User: The target is a DUF3717 domain-containing protein from Burkholderiales.

Target sequence: MDITLSELEEAINYWRSLRPSRGEERALSPEVDALATVYAMMIFKQEKTIPMEQIDHTSQQLLESWRNKGN

Starting nanobody, numbered sequentially: QVQLVESGGGLVQAGGSLRLSCAASRRLEDDVIMAWFRQAPGKEREFVAKINRSGGSTTYGDSVKGRFTISRDNAEYLVYLQMDSLKPEDTAVYYCAAVALTFGGKKIVTSDYWGQGTQVTVSS

Computed backbone of the complex, before any changes:
């Protein structure tokens, strides 16, 4: 199962609403940071999709939770 | 417009060390992932290392794990690549790169930036 940049953007926005940035530096929450890293690597490599199994375990769980948010 | 400028490249003997620096022309205030890539003659560009804005999340390419260290100075908008135990196969042009993510609404606005590169040559 592949994830797109658009889906990843939606997941990032979902987790940003639940885990807002904080502190003096406005540091991203660990959840948002994990997903933003996947997003950035896709930009660097000019990839529009990535297989879910190539994503780190933490980010996979965050994406699965996002996809199931309307259950 | 942001410009990235690499420095610290040069000629070094195998087993030696170099430290590369990457400076941004202005403060990158959005959430930024900084990275190093390299390209040897006749090869495709290869991922070397990345670091997030906070400095707490780093990832390395398999060929450099344990030998290279990426770090950043948050106050100075500087990213470093410490390269130890250098091998002739590390010879390449090293590029600094950044992706800035702006979370100003429901859309994530992205900008990517690339430096012009700095040559690293490792002799036997």

All structures and binding changes here are computational predictions, not measurements.

What happens with I33T, V99M and L101F in the binder?

Reply: I33 and V99 both touch the target's A40 and F44, V99 also reaches I43, and L101 lies against A36 and Y39. The variant ranks worse. Its placement is too uncertain to assign contacts, and no single substitution can be blamed.

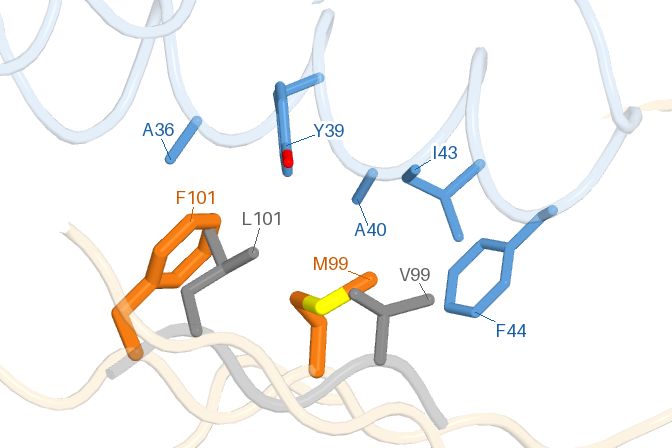
V99M and L101F near target A36, Y39, A40, I43 and F44, with old side chains gray, new ones orange and target residues blue. Here and below, any dashes link polar atoms that lie close in one sampled model; the text follows the consensus of the predictions, so the two can differ.

User: What about I33M with A97M?

Reply: I33 in CDR1 and A97 in CDR3 both meet the target's F44. This pair is expected to reduce affinity, again without a reliable binding position. Longer side chains may crowd F44, so the starting design stays.

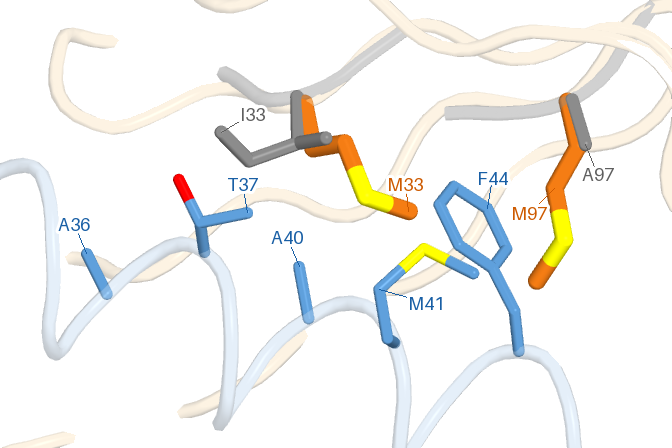
I33M and A97M laid onto the earlier design's pose, near target A40, M41 and F44.

User: And D31Y?

Reply: D31, in CDR1, rests against the target's L28. The ranking hardly moves. Tyrosine keeps L28, adds D33 and A36, and hydrogen-bonds to D33, but the extra contacts bring no evident benefit and it is not kept.

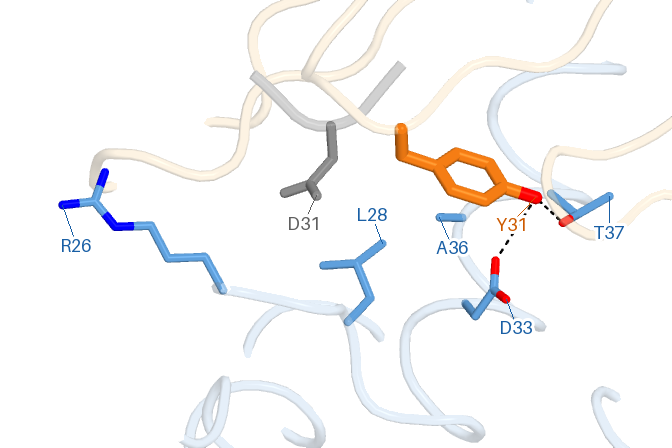
D31Y beside target L28, D33 and A36.

User: How does T110F fare?

Reply: T110, in CDR3, touches the target's Y39. The substitution is expected to enhance affinity and gives the best design so far. Phenylalanine spans Y39 and I43, probably covering this hydrophobic helix surface more fully than threonine can.

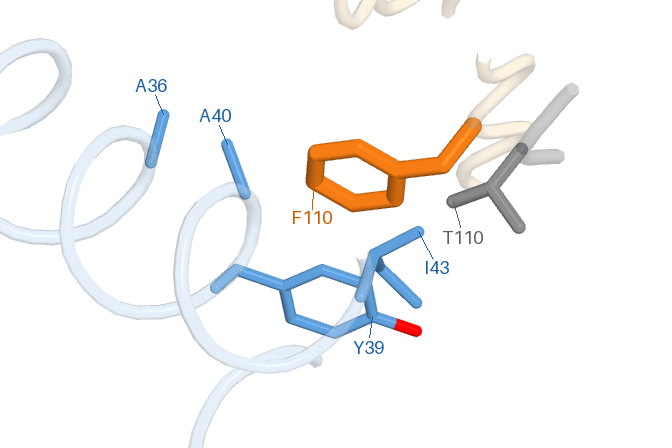
T110F beside target Y39 and I43.

User: Suppose we add S54R, F110Y and D112L.

Reply: S54 in CDR2 has no lasting contact, F110 covers the target's Y39 and I43, and D112 sits against I43. The variant ranks better, and all three carry forward. The binder shifts: R54 grazes target residues E25 to A27, Y110 keeps I43, and L112 reaches I43 and F44. The binder's K50 also gains a salt bridge to D33. Leucine plausibly suits this nonpolar patch better than aspartate, though the credit cannot be divided.

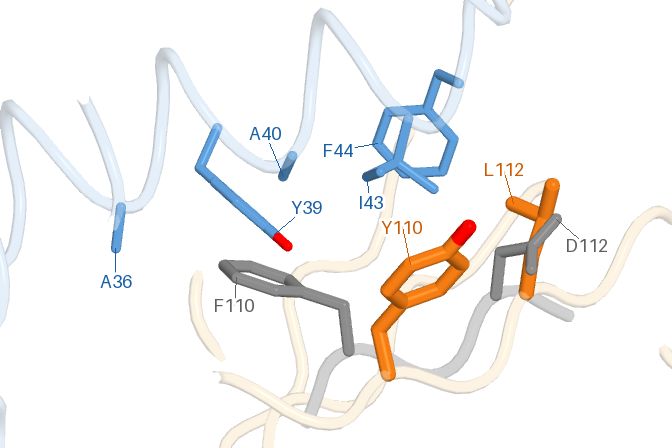
F110Y and D112L near target Y39, I43 and F44.

User: What does K107R do?

Reply: K107, in CDR3, leans on the target's E9. Predicted affinity is essentially unchanged, so lysine stays. Arginine only brushes E9, and retaining the positive charge may be why little changes.

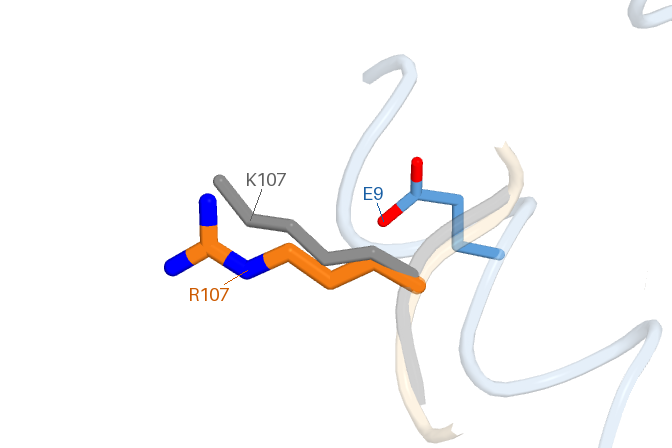
K107R beside target E9.

User: What about A35I with G55Y?

Reply: A35 in CDR1 touches the target's F44, and the backbone of G55 in CDR2 hydrogen-bonds to E25. This variant ranks far worse. I35 contacts M41 and F44, while Y55 trades the E25 bond for contacts with A27, L28 and S29. In CDR3, F103 and I108 lose their backbone bonds to the target's R16 and E9. Added bulk at either site may unseat the binder.

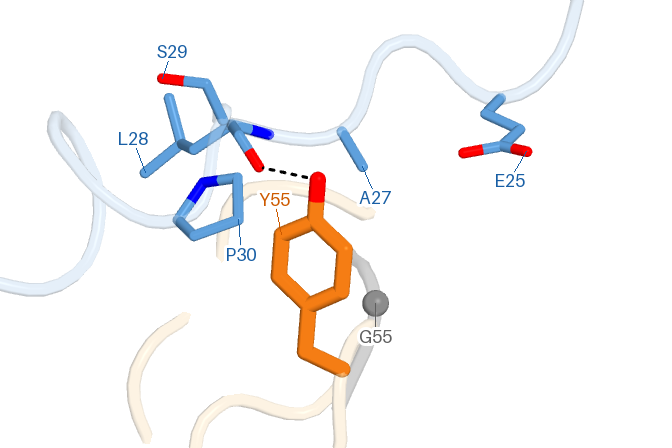
G55Y near target E25, A27, L28 and S29.

User: And L112R?

Reply: L112 lies against the target's I43 and F44. The variant ranks about level and is not adopted. Arginine keeps both contacts, reaches Q46 and hydrogen-bonds to the I43 backbone. Its long aliphatic stem can apparently stand in for leucine.

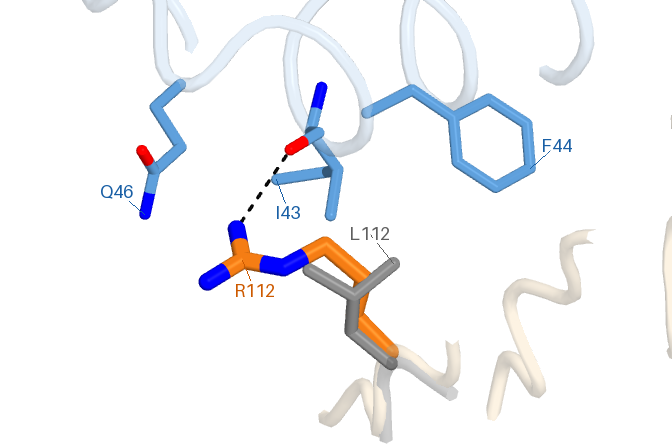
L112R beside target I43, F44 and Q46.

User: How about F103Y and I108Y in CDR3?

Reply: F103 nestles among the target's I12, R16 and L28, with a backbone bond to R16. I108 touches E9, I12 and Y39, with a backbone bond to E9. The pair is expected to reduce affinity sharply. Y103 has no stable contact, Y108 moves to N13 and R16, and the binder's K106 loses its backbone bond to N13. The loop seems dislodged from the surface around I12, and either tyrosine could be responsible.

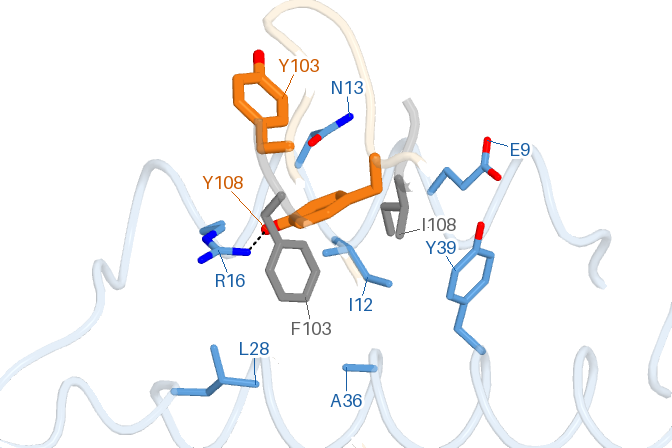
I108Y and F103Y near target E9, I12, N13, R16, L28 and Y39.

User: What happens with Y110M?

Reply: Y110 contacts the target's I43. Methionine ranks worse, so tyrosine stays. It still touches I43, leaving the drop unexplained by contact partners alone. Given the earlier gain with phenylalanine, a broad, rigid ring probably fits here best.

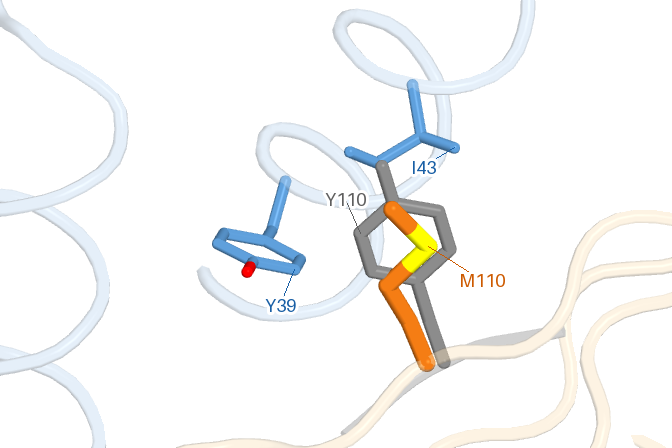
Y110M beside target Y39 and I43.

User: And G105T?

Reply: G105, in CDR3, only skims the target's N13 and R16. No real change in affinity is predicted, and glycine stays. Threonine skims N13, and the backbone bond to R16 passes from the binder's F103 to G104. The position seems peripheral enough to accept a small side chain.

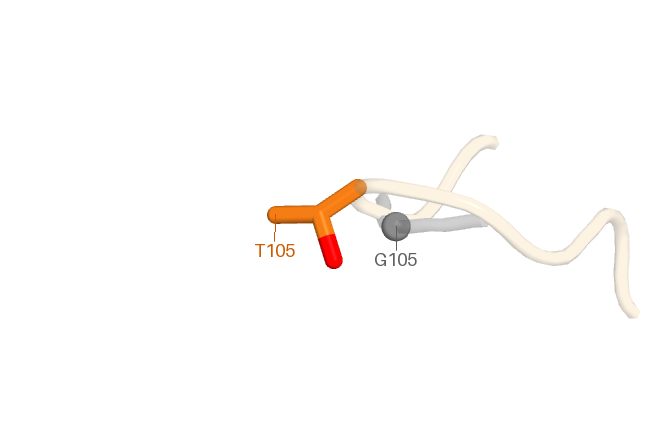
G105T, with no target residue close enough to be drawn.

User: What about S57K, L101Y and K106R together?

Reply: S57 in CDR2 hydrogen-bonds to the target's D33, L101 touches Y39, and the K106 backbone bonds to N13. The combination is expected to reduce affinity and is dropped. K57 forms a salt bridge with D33, Y101 bonds to the backbone of A36 and A40, and R106 keeps the N13 bond. However, the binder's F103 loses I12 and its I108 loses Y39. The new polar contacts may not repay that lost packing.

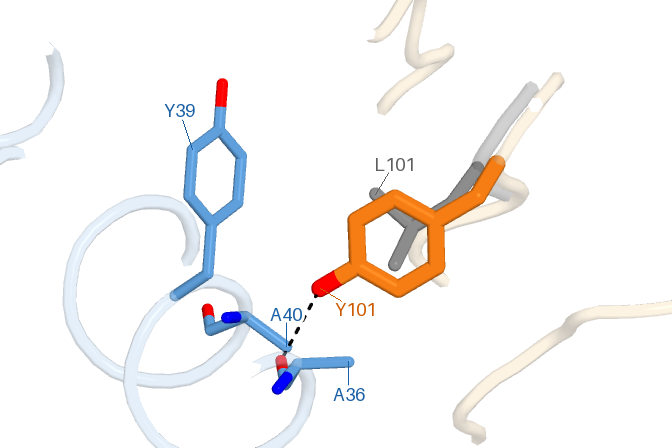
L101Y beside target A36, Y39 and A40.

User: And N52K, G105P and I108V?

Reply: N52 in CDR2 hydrogen-bonds to the target's D33, G105 skims N13 and R16, and I108 touches E9, I12 and Y39. The ranking is about the same, and none is kept. V108 preserves those contacts, while P105 has no lasting ones. K52 gains a salt bridge to D33 and a hydrogen bond to T37 just as the binder's K50 loses both, so one lysine seems merely to replace the other.

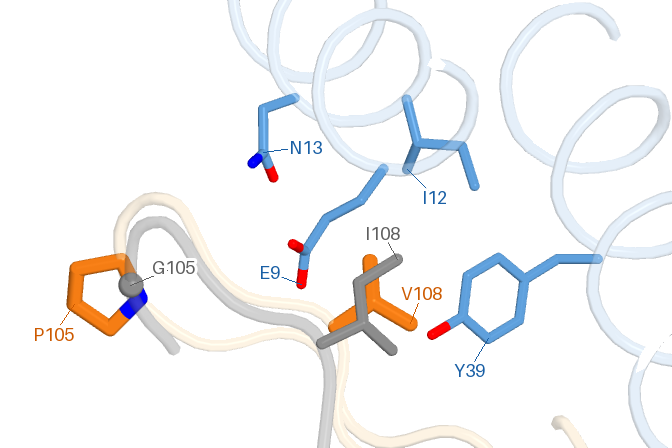
I108V and G105P near target E9, I12, N13 and Y39.

User: What does A97W do?

Reply: A97, at the base of CDR3, touches the target's F44. Tryptophan ranks far worse, despite contacting both A40 and F44. With the earlier A97M variant also faring worse, the space beside F44 is probably too tight for a large side chain.

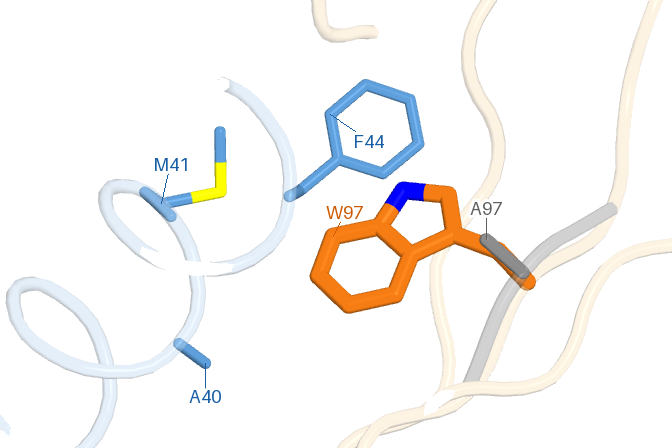
A97W beside target A40, M41 and F44.

User: How do I108V and V109S fare?

Reply: I108 touches the target's E9, I12 and Y39, while its neighbor V109 has no regular contact. The pair is expected to enhance affinity and becomes the best design so far. V108 keeps all three partners and S109 grazes Y39, although the binder's backbone bonds to E9 and R16 disappear. These contacts do not explain the gain. I108V was part of a neutral variant earlier, which hints at a role for serine without isolating it.

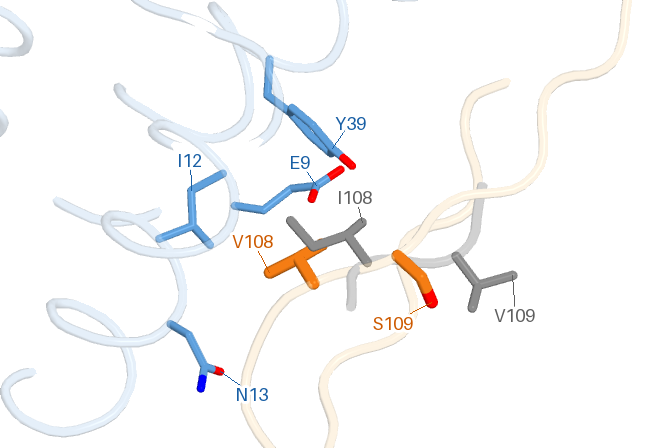
I108V and V109S near target E9, I12 and Y39.

User: What about D31Y with F103Y?

Reply: D31 now just brushes the target's R26 and L28, and F103 sits among I12, R16 and L28. A large loss of affinity is predicted. Y31 touches L28 and A36 and bonds to D33, but Y103 retains only R16. D31Y alone was neutral in the starting design, and both variants with F103Y rank far worse, so the likelier cause is a hydroxyl that fits poorly in this largely nonpolar site.

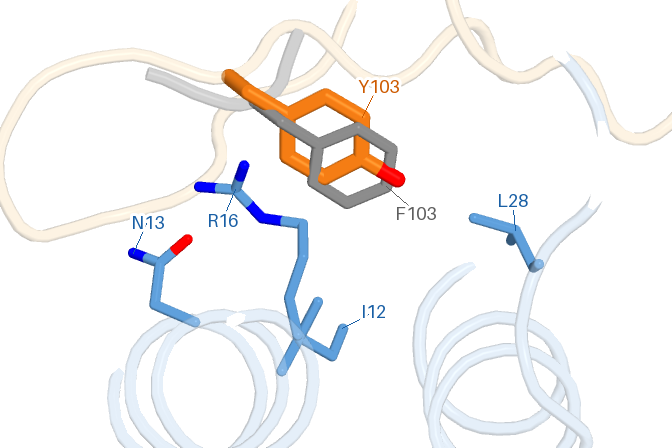
F103Y near target I12, R16 and L28.

User: Which design is best overall, and what does this target want?

Reply: The best carries S54R, I108V, V109S, T110Y and D112L. It ranks far better than the start, and its interface is predicted with confidence.

Final sequence: QVQLVESGGGLVQAGGSLRLSCAASRRLEDDVIMAWFRQAPGKEREFVAKINRRGGSTTYGDSVKGRFTISRDNAEYLVYLQMDSLKPEDTAVYYCAAVALTFGGKKVSYSLYWGQGTQVTVSS

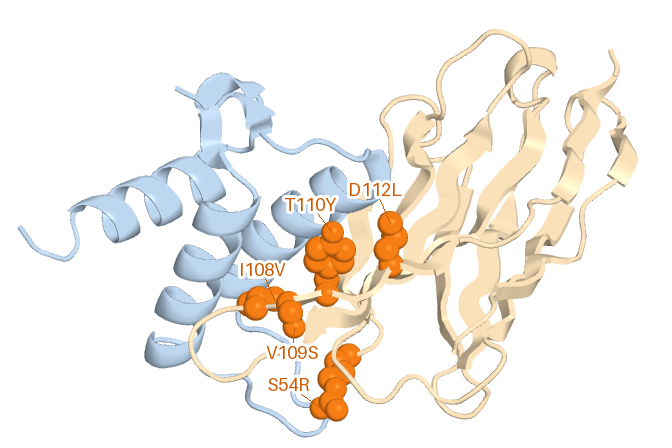
The whole final complex, with the target pale blue, the binder pale orange and side chains that differ from the start as orange spheres.

The predictions favor close hydrophobic coverage of the target helix bearing Y39, A40, M41, I43 and F44. On the binder, that means an aromatic ring at 110, leucine or arginine at 112, and small residues at 35 and 97, supported by I33, V99, L101 and framework residues F37, F47 and W114. Around the target's I12, they favor phenylalanine at 103 and a compact branched residue at 108, best as valine with serine at 109.

The polar contacts to preserve are those of the binder's K50, N52 and S57 with the target's D33, and the backbone bonds from G55 to E25 and K106 to N13. Positions 105 and 107 appear tolerant. The predictions argue against bulk at 97, tyrosine at 103 and methionine at 110, and against adding polar contacts at the expense of existing hydrophobic packing.